Review of a minibinder against a bacterial DUF1488 domain-containing protein

The binder covered a patch of the DUF1488 domain-containing protein formed by one helix, the loop after it and two loops nearer the N-terminus, where hydrophobic side chains lay among charged ones. All structures and binding outcomes here were computer predictions, not measurements.

Target sequence: MAQPSVRFEGGSGIWVAERESVGFVGTTDLGDVEFLITADALAELIDPALDGMDPETAMEGFEEHEDEIHHIARREFVKRLGGEPPILLTSADLDDQ

Starting binder, 82 residues: SPLSEEALRAIIKEALEDDELAELVREGLKDRLAYYASEIERAGGEERREAEEKYRETQRQFQIFLTLAAEHEEERRRRQQQ

Predicted starting complex, target first:
């Protein structure tokens, strides 16, 4: 039986202005791991026709698509063998899905 | 400090449940080894020491990955024969 190496709880997203990203947290057996998803990546995920996204729209989109974002984040966490936090999810990372 | 072996094993076992993801992990480890090997040849001083440390950690991860991949394949083979 496979148990997820990183687990996510809903409602953890926050806007990180200096990174133009939504930050969120996953829980592992070693503690919490910080993730960032860029506004550009969010735009591609939500509506590829968007050209830019303000913080309020980014946060609403993150909340609406949070399960899909968590799935992507888990795959990247495993792919990078935990990597070095914060784990940044960009448009390029979404394209590799 | 480096990931504990227990934590690393858990992540690798999760990757091994998905053949595509396991291949990405394997290729990523190989790419990291090559990258740090080239950095060790190029760099000097502290930069080289950092690259050597990263290389050793990547070797450790790769060895654990290979061990678990072999165990996973053997377990899958046994289940298919039952």
């Amino acid at each position: 039986m496979a148990q997820p190496s990183v687990r996510f709880e809903g409602g953890s997203g926050i806007w990180v202005a200096e990174r133009e990203s939504v930050g969120f947290v996953g829980t592992t057996d070693l503690g919490d791991v910080e993730f960032l998803i860029t506004a550009d990546a969010l735009a591609e995920l939500i509506d590829p026709a968007l050209d830019g996204m303000d913080p309020e729209t980014a946060m609403e989109g993150f909340e609406e698509h949070e399960d899909e974002i968590h799935h992507i984040a888990r795959r990247e966490f495993v792919k990078r063998l935990g990597g070095e936090p914060p784990i940044l999810l960009t448009s390029a990372d979404l394209d590799d899905q | 400090s480096p990931l504990s072996e227990e934590a690393l094993r858990a992540i690798i076992k999760e990757a091994l449940e998905d053949d595509e993801l396991a291949e990405l992990v394997r290729e990523g480890l190989k790419d990291r080894l090559a990258y740090y090997a080239s950095e060790i040849e190029r760099a000097g001083g502290e930069e080289r020491r950092e690259a050597e440390e990263k290389y050793r950690e990547t070797q450790r991860q790769f060895q654990i990955f290979l061990t678990l991949a072999a165990e996973h394949e053997e377990e899958r083979r046994r289940r298919q024969q039952q």

Each variant was built on the working design, the best so far, and compared with it. Residues belong to the binder unless marked as the target's.

The first change was E14V, in helix 1. E14 had rested against target P4 and V78 and hydrogen-bonded to target S5, including its backbone. Put simply, E14V was predicted to make the binder stick less tightly. Valine touched target Q3, P4 and V78, but this nonpolar contact apparently could not replace the hydrogen bonds.

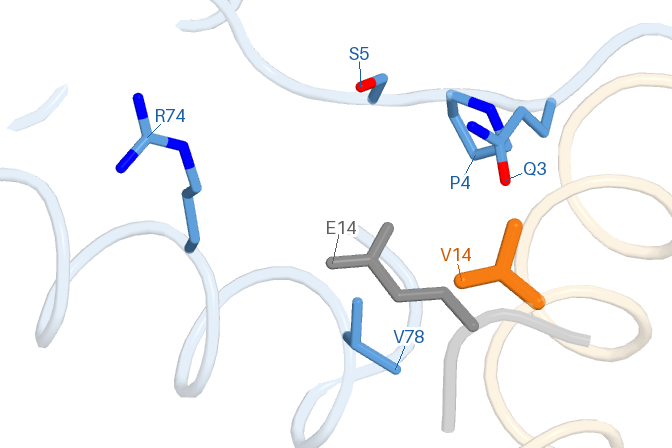
E14V beside target Q3, P4, S5, R74 and V78, with the old side chain gray, the new one orange and target residues blue. Dashes in these pictures mark polar contacts in a single prediction; the text goes by what most predictions agree on, which may be fewer bonds.

I11A changed a helix 1 isoleucine that nestled against target F77, V78 and L81. Once it was introduced, the design became a far weaker binder in the model. Alanine only grazed target S5, V78 and L81, probably leaving the hydrophobic patch poorly filled.

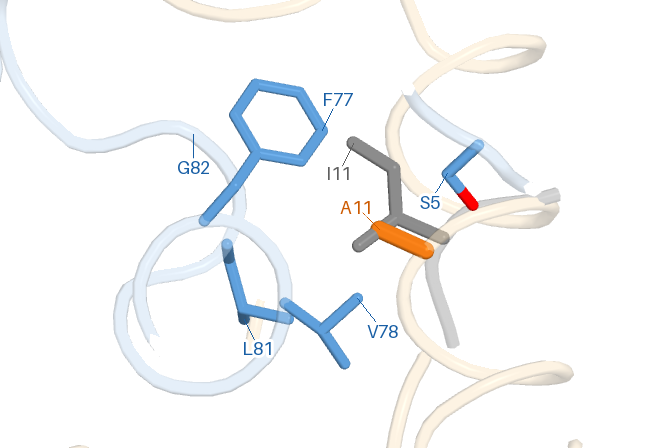
I11A with target S5, F77, V78, L81 and G82.

A15M replaced a helix 1 alanine that just reached target V78. Per the model, binding moved sharply downward. The binder could not be placed reliably, so no contacts explained the loss, though methionine may have lacked room.

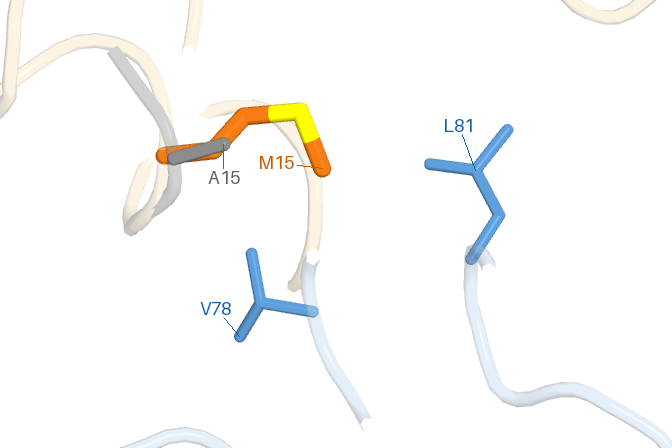
A15M with target V78 and L81.

In A10Q+L24A, the old A10 in helix 1 had brushed target S5, while L24 in helix 2 had leaned on target K79. Against the target, this variant was predicted to perform better than the working design, and both changes were carried forward. Q10 lightly touched target S5 and D29, and A24 still met target K79. These small differences did not explain the gain, and neither change could be credited alone.

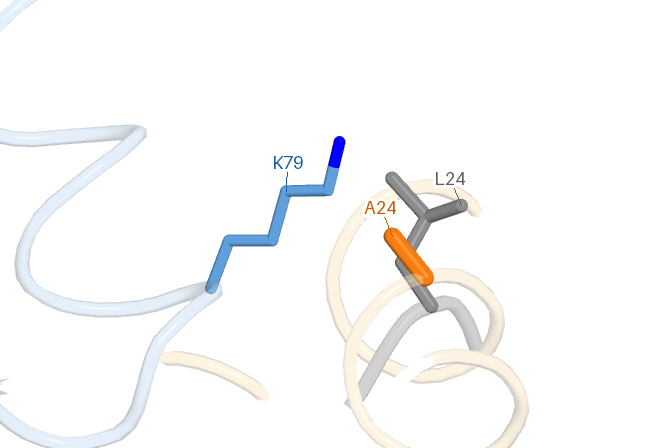
L24A with target K79.

V25L lengthened a helix 2 side chain that lay against target K79 and L81. In the model, this change strongly disfavored binding. Leucine kept only target L81, and nearby L29 lost its own contact with that residue, suggesting that the extra bulk disturbed a close fit.

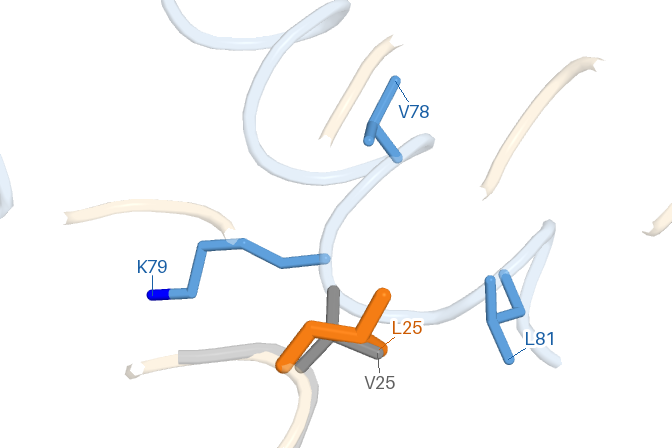
V25L with target V78, K79 and L81.

A24G+K54I altered the alanine against target K79 and a helix 3 lysine that formed a salt bridge with target E84. The binder was predicted to stick about as before, and the pair was not kept. Glycine scarcely reached target K79 and isoleucine made no lasting contact, so the salt bridge appeared dispensable.

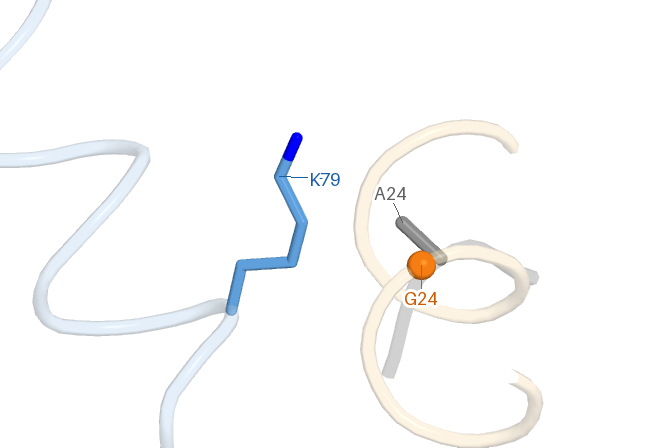
A24G with target K79.

A7V+E14I changed two helix 1 residues. A7 had sat against target L30, while E14 in the working design hydrogen-bonded to target S5, touched target V78 and formed a salt bridge with target R74. With both changes introduced, the design became a much weaker predicted binder. V7 still met target L30, but I14 retained only target V78. The lost polar contacts were a plausible cause, though this variant could not separate the changes.

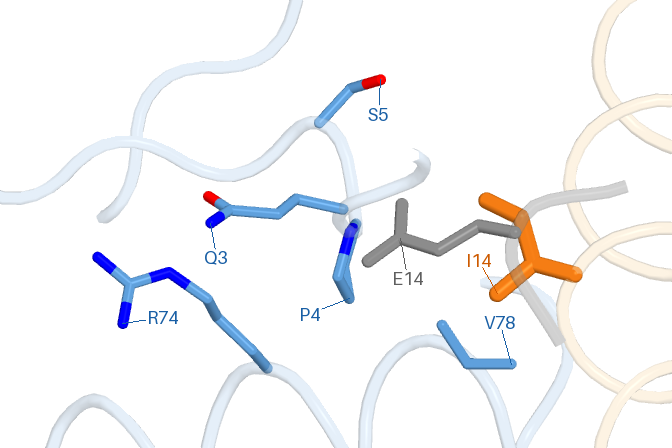
E14I with target Q3, P4, S5, R74 and V78.

E14N put a neutral, polar residue in place of the glutamate that engaged target S5, R74 and V78. Modelled binding fell far below that of the working design. Asparagine found no stable partner, which suggested that polarity was not enough without glutamate's reach or charge.

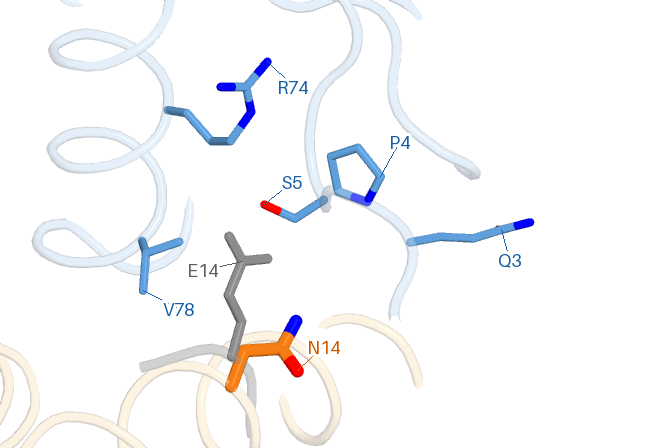
E14N with target Q3, P4, S5, R74 and V78.

L29Y replaced a helix 2 leucine that pressed on target L81. This variant performed far worse than the working design in the prediction. Tyrosine still touched target L81, but L8 and Q61 no longer did, and K54 lost its salt bridge to target E84, although L21 gained contact with target R75. The larger ring probably shifted the helices gathered around target L81.

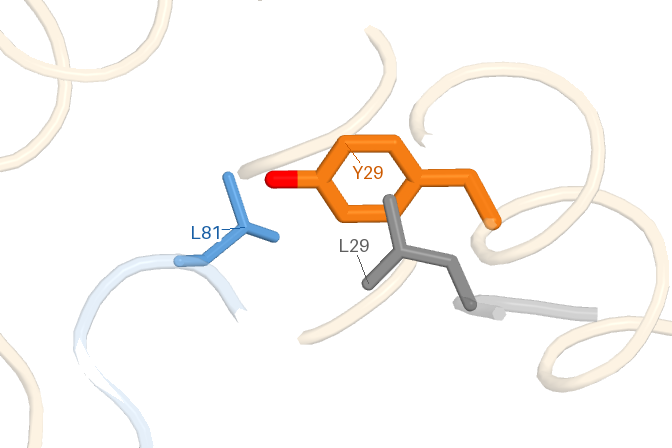
L29Y with target L81.

A7V was tried alone, at the alanine facing target L30. It had an essentially neutral influence on computed binding and was not kept. Valine held the same contact, and Q10 settled against target S5. This tolerance pointed to E14I as the main cause of the loss with A7V+E14I.

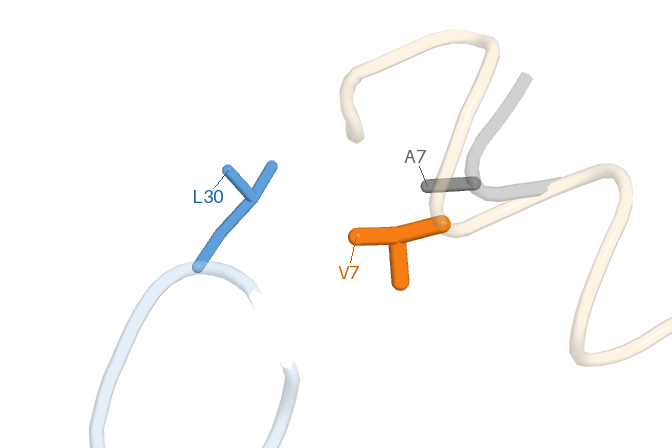
A7V with target L30.

Q10Y replaced the glutamine that skimmed target S5 and D29. In short, the binder was expected to stick about as tightly as before, so Q10 stayed. Tyrosine lay on target S5 and hydrogen-bonded to the backbone of target Q3, contacts perhaps too peripheral to add much.

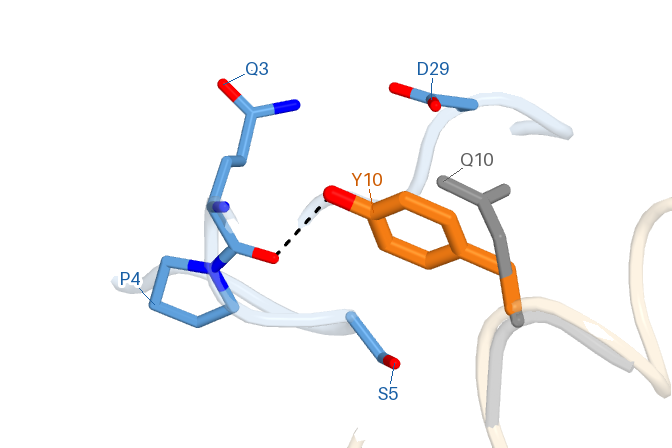
Q10Y with target Q3, P4, S5 and D29.

I11F put an aromatic ring where isoleucine had met target F77, V78 and L81. Once it was in place, the design became a far weaker binder in the model. No trustworthy bound arrangement emerged to explain this, but the ring may have been too large for the site.

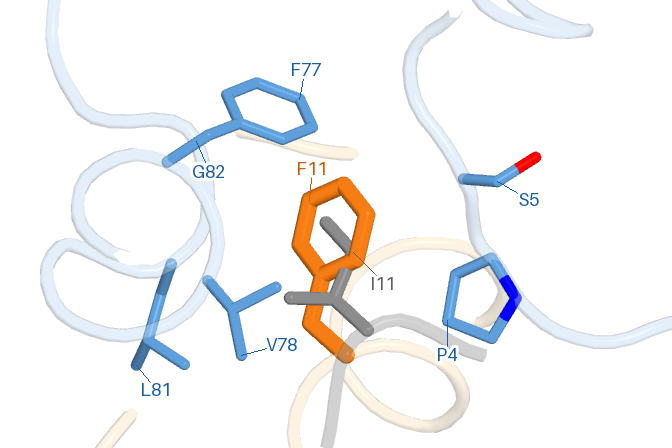
I11F with target P4, S5, F77, V78, L81 and G82.

L3T changed a leucine in the binder's N-terminal loop that had made glancing contact with target L30 and L81. Per the model, binding moved upward, and L3T joined the working design. Threonine only brushed target L30, so the contacts did not account for the gain. A small polar residue may simply have suited this loop better.

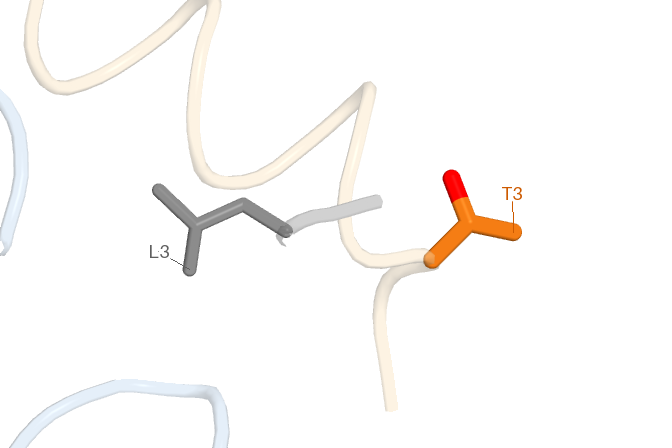
L3T, with the old binder laid onto the new pose.

Q10A+E41R restored alanine where Q10 had grazed target S5, and reversed the charge of a helix 2 residue with no regular target contact. The variant was predicted to perform on par with the working design and was not adopted. A10 likewise grazed target S5 and R41 found no partner, suggesting that neither position contributed much.

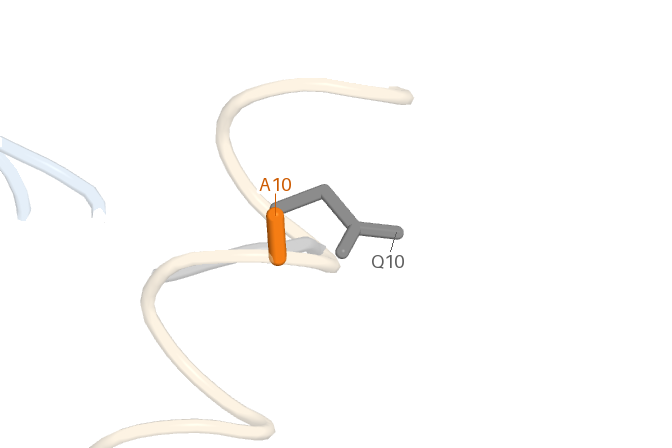
Close-up of Q10A.

I11Y+E14M replaced both the isoleucine against target F77, V78 and L81 and the glutamate engaging target S5, R74 and V78. Together, these changes within the binding region strongly disfavored predicted binding. The complex could not be modelled with confidence, and neither change could be singled out, although the result agreed with earlier losses at both positions.

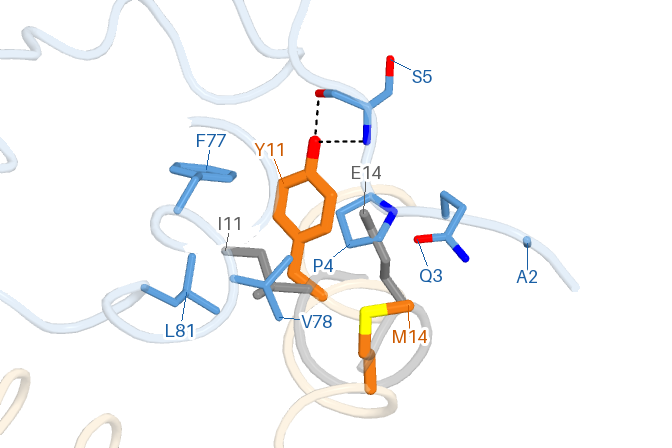
I11Y+E14M with target A2, Q3, P4, S5, F77, V78 and L81.

D31E+Q63R changed residues in helices 2 and 3, neither of which had touched the target consistently. Put simply, the pair left the binder sticking about as before in the model, and it was not kept. The new side chains also made no lasting contact, probably because they lay outside the interface.

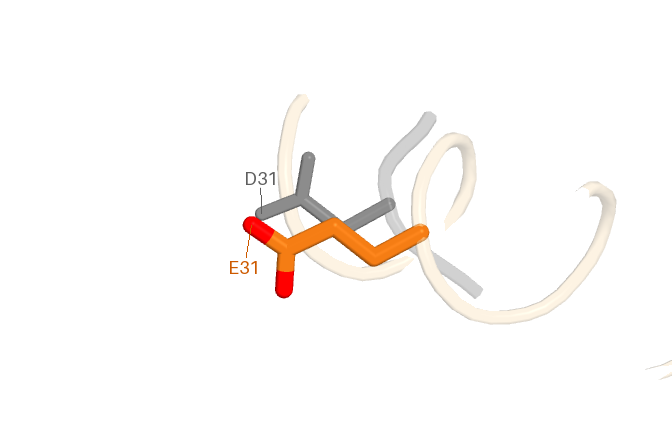
Close-up of D31E.

The best design overall carried L3T+A10Q+L24A. It was predicted to bind far better than the starting binder, with a confidently modelled interface.

Final binder: SPTSEEALRQIIKEALEDDELAEAVREGLKDRLAYYASEIERAGGEERREAEEKYRETQRQFQIFLTLAAEHEEERRRRQQQ

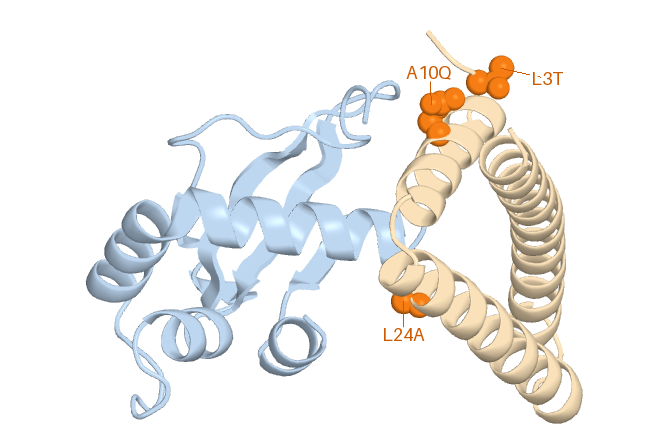
The whole final complex, with the target pale blue, the binder pale orange and side chains that differ from the start as orange spheres.

The predictions favored a closely fitted aliphatic surface over target F77, V78 and L81. I11 touched all three, and both smaller and aromatic replacements fared much worse. L8, V25, L29 and Q61 also surrounded target L81. At position 14, glutamate, which reached target S5 and R74, was favored over every replacement tried. D18 paired with target R75, L21 lay against target R75 and K79, and P2 met target D29, but these positions, like L8 and Q61, were never varied.

Positions 7 and 10 tolerated substitution, as did 24 and 54 when changed together, and threonine was preferred to leucine at position 3. Overall, the predictions favored keeping isoleucine at 11 and glutamate at 14, and avoiding side chains bulkier than alanine at 15, valine at 25 and leucine at 29.